# Reading a minibinder's interface with cyclic pyranopterin monophosphate synthase

The surface this binder covers on cyclic pyranopterin monophosphate synthase is mostly helical, with nonpolar side chains lying among charged and polar ones. Binding here is forecast by computer: the structures and outcomes are all calculated, and none is measured.

Target: MLTHIDTNGNAQMVDITEKNITQRLALATGLINMKYETLSLIQSQGHKKGDVLTVAKIAGIQAAKNTSNLIPLCHPISITGIEINFIIDMSASSITCTAKVECAGQTGVEMEALAAVSICLLTIYDMCKAVDRGMCISEIKLLEKSGGKAGDWMAR

Starting binder, 63 residues: MFDTPEKLRGFLRLYRKIPPEEVEAREEAKSVLRNMVAYLQEQERKNGIDYGVDYDAILRELQ

Modelled complex:
């Protein structure tokens, strides 16, 4: 039984509804810049339609599921949905990764979304490094979260 | 073009960790693995190289 003392010294029941299982969502993003030629090679494998990006997506999904093994203060979470998308920008010579992670649980999935993005981008780097060791990963950040006690949040 | 025997082996290990009920993810991974196999087999033929990969065993696993 949860008990809290009010300002008059009386015991009162603490509302535990905030510890209930709720639907939670997080959206994260990150960027990898590369030479135009490297990005062109990724796209020209487009006969195989984004094999590099497909490998990266699957690696990112597995990373989200295994975040508690990498980030010690994260608890294991039963993820109910993961969606990873890539946006290729030839004029900026970059790929943007977004990861949306969902669960029904008592904690948010911000770290799972960030881990998914991070591992997606590292996988792109690893697969392409023989051609371009100068690729740069940047701007890994949370875009949005929803659900839970603190309510919704969105980056500007 | 980015495919190496090491990348094939690594992605095969990742594929094996995908739960069987995740049918779409498994099929995507299989498609990529088949493409990697085809590319490496062609590189072996063109360059007279033997990477020591048992392609038939891998392809049977992907059925």
């Amino acid at each position: 039984m949860l008990t809290h003392i009010d300002t008059n010294g009386n015991a009162q029941m603490v509302d535990i509804t905030e510890k209930n299982i709720t639907q939670r969502l997080a959206l994260a993003t990150g960027l990898i810049n590369m030479k135009y030629e490297t990005l062109s090679l990724i796209q020209s494998q487009g006969h195989k339609k984004g094999d590099v990006l497909t490998v990266a997506k699957i690696a990112g999904i597995q990373a989200a599921k295994n975040t508690s093994n990498l980030i010690p203060l994260c608890h294991p979470i039963s993820i109910t949905g993961i969606e990873i998308n890539f946006i290729i920008d030839m004029s900026a010579s970059s790929i943007t990764c977004t990861a949306k992670v969902e669960c029904a649980g008592q904690t948010g999935v911000e770290m799972e979304a960030l881990a998914a993005v991070s591992i997606c981008l590292l996988t792109i780097y690893d697969m392409c490094k023989a051609v371009d060791r100068g690729m740069c990963i940047s701007e890994i950040k949370l875009l949005e979260k929803s659900g839970g006690k603190a309510g919704d949040w969105m980056a500007r | 073009m980015f495919d190496t025997p090491e990348k094939l082996r690594g992605f095969l290990r990742l594929y094996r960790k995908i739960p069987p009920e995740e049918v779409e993810a498994r099929e995507e991974a299989k498609s990529v693995l088949r493409n990697m196999v085809a590319y490496l087999q062609e590189q072996e033929r063109k360059n007279g190289i033997d990477y020591g990969v048992d392609y038939d065993a891998i392809l049977r696993e992907l059925q």

Every mutation is made in the binder's current lead, which at first is this starting sequence.

## Y39I

What would you predict Y39I does to target engagement? It probably weakens it. The binder's Tyr39, in helix 2, has no stable contact with the target, yet with isoleucine the complex cannot be modelled reliably. The contacts leave this loss unexplained.

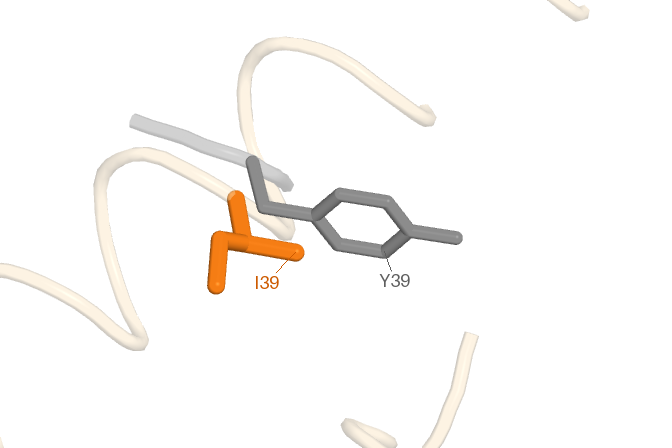
Y39I, with the old side chain gray and the new one orange; target residues, blue in these close-ups, are too distant to appear here. Throughout, dashed lines are the polar contacts of just the one model drawn; the text goes by what most predictions agree on, which may be fewer bonds.

## N35R

Does N35R damage the interface? Yes, binding likely suffers. Asn35, in binder helix 2, hydrogen-bonds to the target's Asp51. Arginine could in principle pair with that carboxylate, but this design yields no dependable placement to inspect, and the starting binder stays ahead.

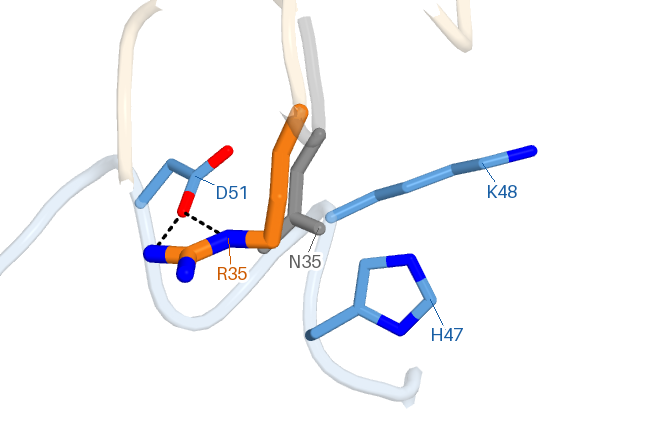
N35R beside the target's His47, Lys48 and Asp51.

## E28K

Does E28K undermine what the current lead does well? Yes, predicted binding falls sharply. Glu28, in binder helix 2, forms a salt bridge with the target's Lys57. The mutant's position is uncertain, but swapping attraction for repulsion is a plausible cause.

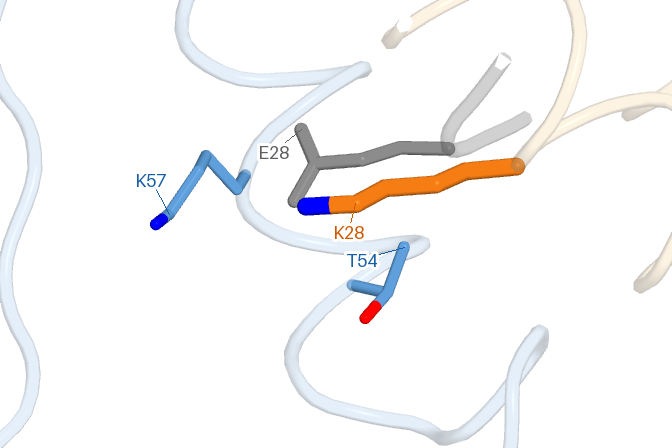
E28K with the target's Thr54 and Lys57.

## F11M

Does F11M give better affinity than the current lead? No, predicted affinity is poorer. Phe11, in binder helix 1, rests against the target's Val55 and Ile58. Methionine is also nonpolar, but its flexibility may define the fit less well; no reliable arrangement emerges to check this.

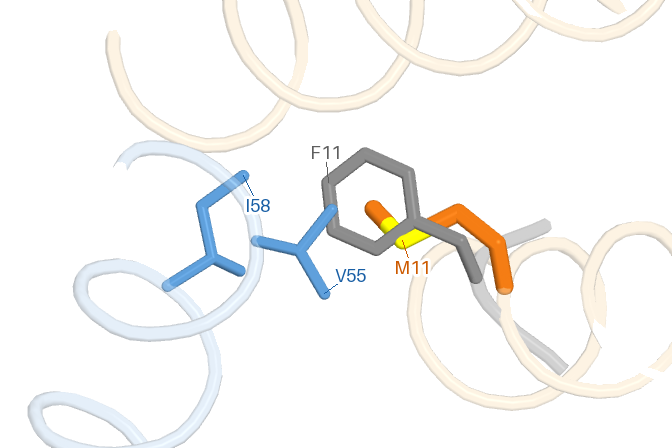
F11M with the target's Val55 and Ile58.

## A25Q

What happens to binding with A25Q? It likely goes up. Ala25, in binder helix 2, only grazes the target's Ile58. Glutamine lies against the target's Ile61 and hydrogen-bonds to its Gln62, so the longer chain and polar tip seem to suit this mixed surface. This design becomes the current lead.

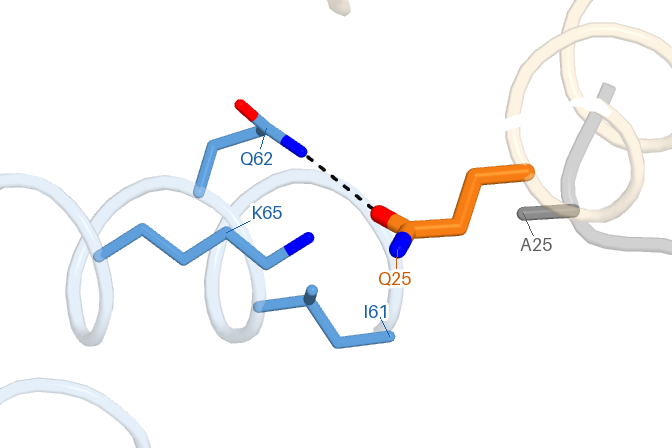
A25Q among the target's Ile61, Gln62 and Lys65.

## N35R alongside Gln25

Is N35R an upgrade over the current lead? Yes, it is a predicted upgrade. The binder's Asn35 touches the target's His47 and hydrogen-bonds to Asp51; arginine instead lies along Lys48 and makes a salt bridge with Asp51. The binder's Met1 also gains the target's Val131.

The same mutation lost ground before, and only Gln25 distinguishes the backgrounds. Perhaps it steadies helix 2 enough for the charge pair to form. Both mutations are carried forward.

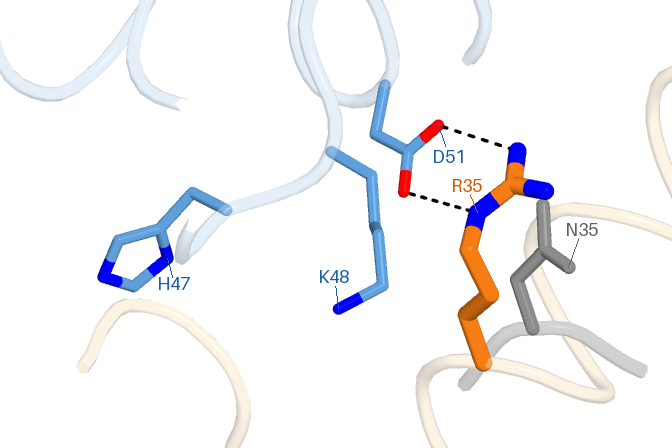
N35R with the target's His47, Lys48 and Asp51.

## L14Y and K17S

What would you expect of L14Y together with K17S? Probably much weaker engagement. In binder helix 1, Leu14 nestles against the target's Ile58, Ala59 and Gln62, with a backbone hydrogen bond to the last, while Lys17 just brushes Gln62. The double mutant has no trustworthy bound structure. Tyrosine may crowd the site, but the mutations cannot be judged separately.

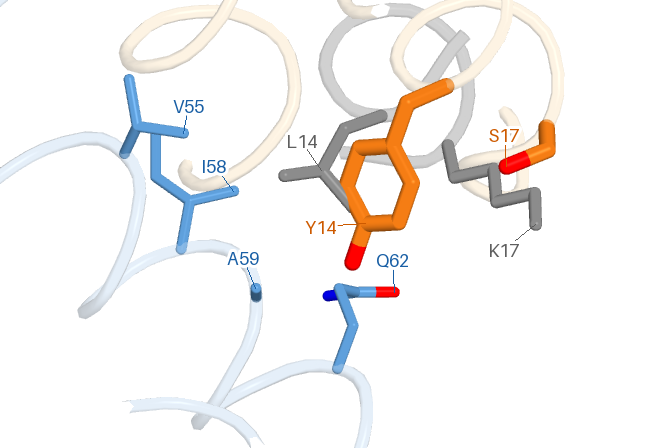
L14Y and K17S with the target's Val55, Ile58, Ala59 and Gln62.

## M1Y

Can you tell whether M1Y harms the interface? It does; binding likely declines. Met1, in the binder's opening loop, contacts the target's Leu41 and Val131 and makes a backbone hydrogen bond with His47. Tyrosine trades these for Gln45, suggesting that its rigid ring fits the nonpolar patch poorly. The binder's Lys7 also loses its salt bridge to the target's Asp126, and added contacts at the target's Gln62 do not compensate.

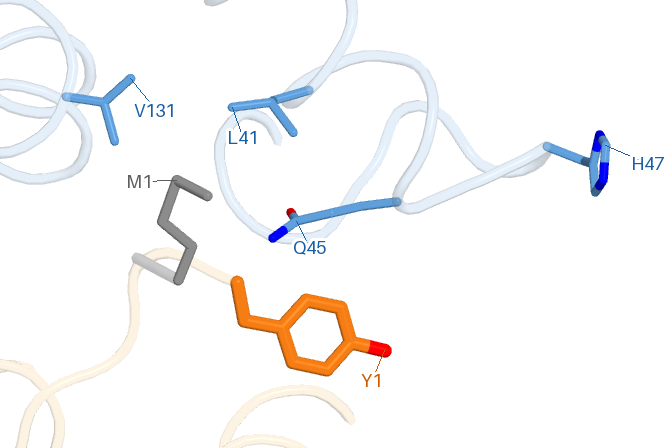
M1Y with the target's Leu41, Gln45, His47 and Val131.

## E28K alongside Gln25 and Arg35

Does E28K undercut the current lead's strengths? Yes, severely, by this prediction. The binder's Glu28 still pairs with the target's Lys57, and lysine again leaves the placement unresolved. Seeing this in both backgrounds strengthens the case for an acid here.

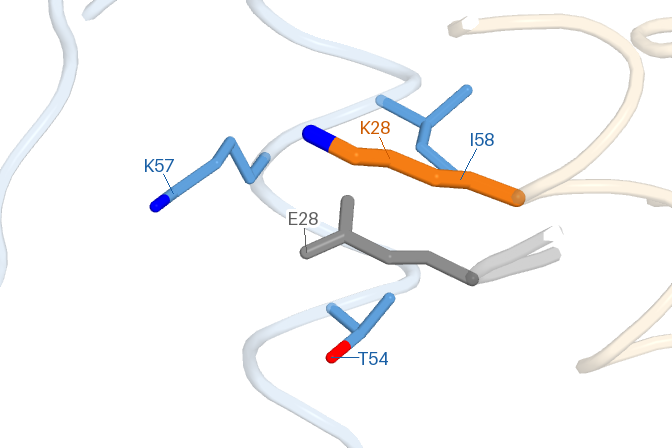
E28K near the target's Thr54, Lys57 and Ile58.

## L14T

Does L14T raise affinity above the current lead's? No, computed affinity is far poorer. Where the binder's Leu14 meets the target's Ile58, Ala59 and Gln62, threonine merely skims Ile58 and the backbone hydrogen bond disappears. Shorter and more polar, it apparently leaves the site underfilled, even though the binder's Gln25 gains a hydrogen bond to Gln62.

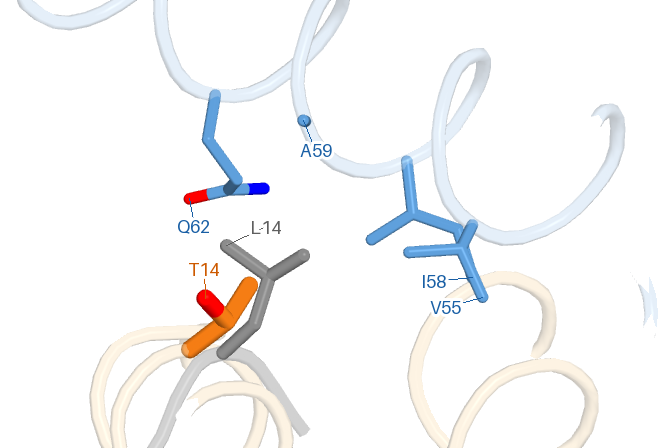
L14T with the target's Val55, Ile58, Ala59 and Gln62.

## F2K

What becomes of binding with F2K? It likely drops steeply. Phe2, in the binder's opening loop, sits among the target's Leu41, Ile42, His47, Val52, Met127, Cys128 and Val131. Lysine holds on to none of them, and the binder shifts, with its Lys7 moving from the target's Asp126 to the Met127 backbone. Burying a charge in such an oily pocket is presumably too costly.

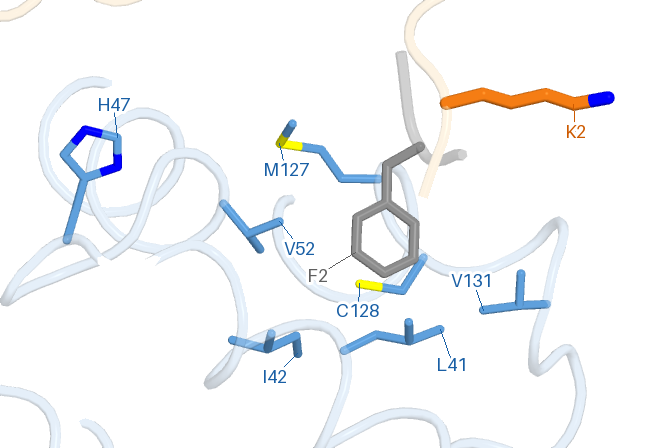
F2K with the target's Leu41, Ile42, His47, Val52, Met127, Cys128 and Val131.

## V32Y

Is V32Y a step up for binding? No, it is a large predicted downgrade. Val32, in binder helix 2, fits against the target's Asp51 and Thr54. With tyrosine no credible docking emerges, possibly because the ring needs more room than this spot offers.

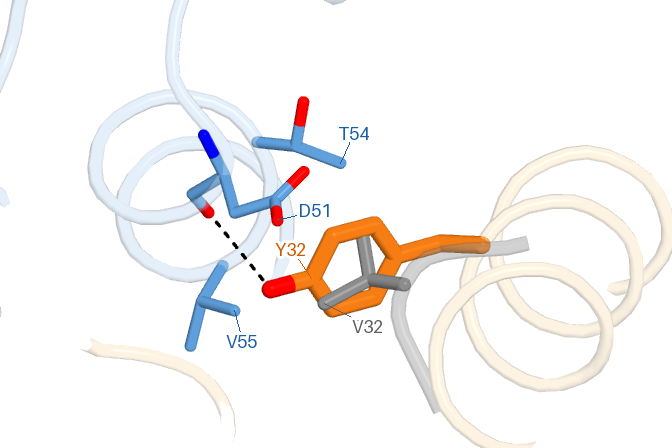
V32Y facing the target's Asp51, Thr54 and Val55.

## M1Q and F2Q

What would you predict for M1Q combined with F2Q? Probably far weaker engagement. The binder's Met1 and Phe2 together cover the nonpolar patch around the target's Leu41 and Val131. With glutamines the bound arrangement is uncertain. Polar amides seem poor substitutes, though the loss cannot be assigned to either alone.

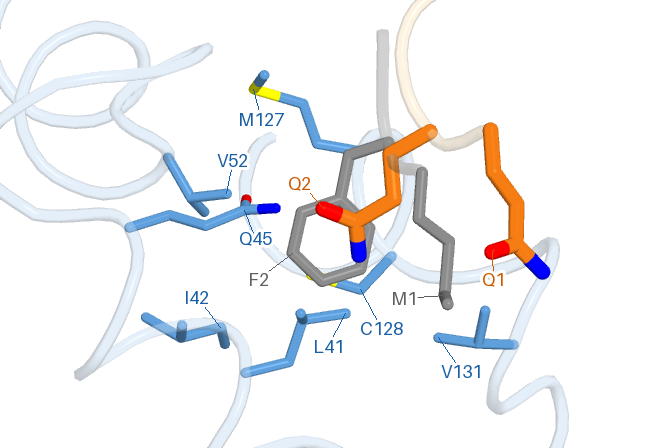
M1Q and F2Q with the target's Leu41, Ile42, Gln45, Val52, Met127, Cys128 and Val131.

## F2L and F11V

Do F2L and F11V together damage the interface? No, they likely benefit binding. The binder's Leu2 touches the target's Asp51, Val52 and Met127, a narrower footprint than phenylalanine's, and its Val11 keeps Val55 but gives up Ile58. Meanwhile the binder's Met1 gains the target's Ile42 and Cys128, and its Lys7 exchanges Asp126 for a hydrogen bond to the Met127 backbone.

Smaller nonpolar side chains may let methionine settle into space that Phe2 occupied. Neither mutation can take sole credit, and both join the current lead.

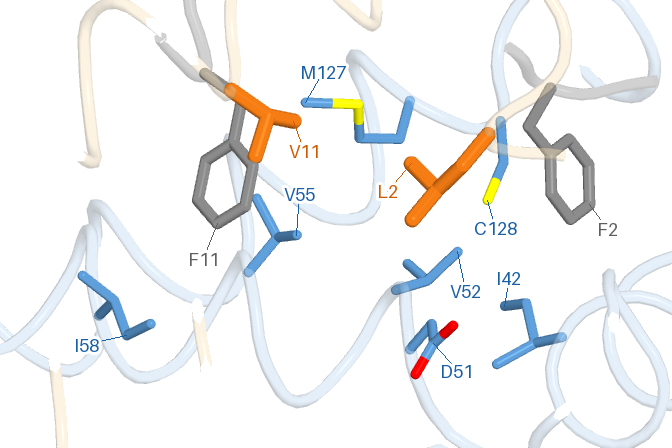
F2L and F11V with the target's Ile42, Asp51, Val52, Val55, Ile58, Met127 and Cys128.

## V32H

Does V32H undermine what the current lead achieves? Yes, modelled binding is far weaker. The binder's Val32 still meets the target's Asp51 and Thr54, whereas histidine gives no dependable complex. As with tyrosine, a polar ring appears ill suited to a compact contact.

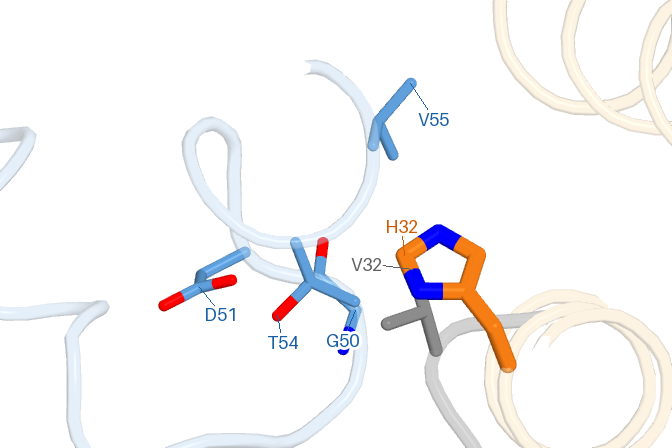
V32H near the target's Gly50, Asp51, Thr54 and Val55.

## M1S

Does M1S improve on the current lead's affinity? No, expected affinity is much poorer. The binder's Met1 now reaches the target's Thr38, Leu41, Ile42, Gln45, Cys128 and Val131, with a backbone hydrogen bond to Gln45. Serine makes no lasting contact, probably being too short and polar. The binder's Leu14 also loses the target's Val55 and its hydrogen bond to Gln62, although the binder's Glu22 and Gln25 gain bonds to Gln62.

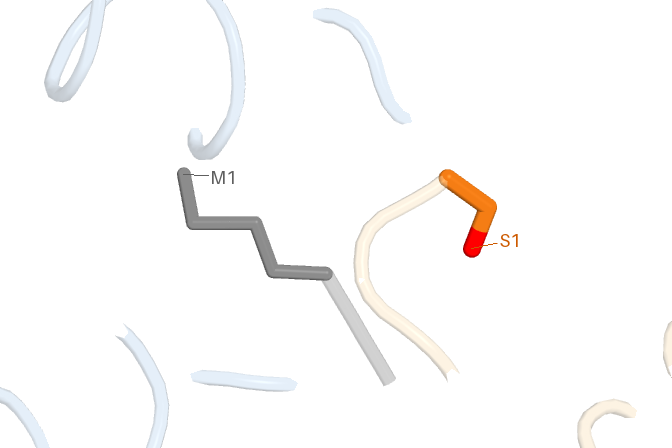
M1S, with the old binder overlaid on the new pose and no target residue near enough to draw.

## What this target wants from a binder

The best design carries F2L, F11V, A25Q and Arg35 from N35R. It is predicted to bind far better than the start, with a confidently modelled interface.

Final binder: MLDTPEKLRGVLRLYRKIPPEEVEQREEAKSVLRRMVAYLQEQERKNGIDYGVDYDAILRELQ

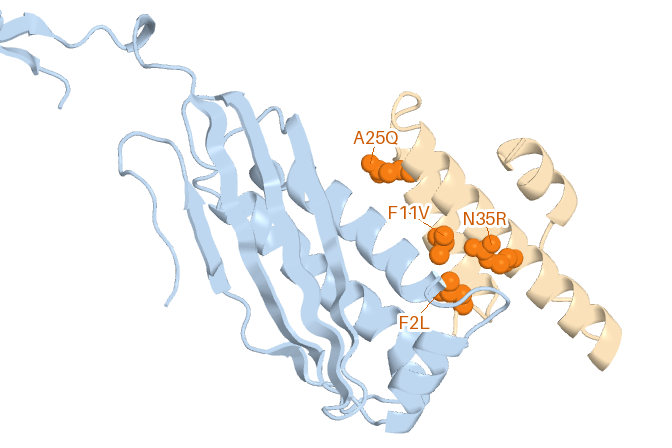
The final complex, target pale blue and binder pale orange, with side chains that differ from the start as orange spheres.

The predictions favor nonpolar side chains of the right size. Binder Met1 and Leu2 cover the patch around the target's Ile42, Val52, Met127 and Val131. Val11, tested only together with Leu2, meets the target's Val55. Binder Leu14 spans the target's Val55 to Gln62, and compact Val32 sits against its Asp51 and Thr54.

Around that core, they favor complementary polar groups: binder Glu28 opposite the target's Lys57, Gln25 reaching its Ile61, and Arg35 paired with its Asp51, provided Gln25 is present. Binder Glu22 also pairs with the target's Lys65, though it is never varied.

They disfavor tyrosine or serine at binder position 1, lysine at 2 or 28, methionine at 11, threonine at 14, and polar rings at 32. Even Tyr39, without a stable target contact, is predicted to serve better than isoleucine.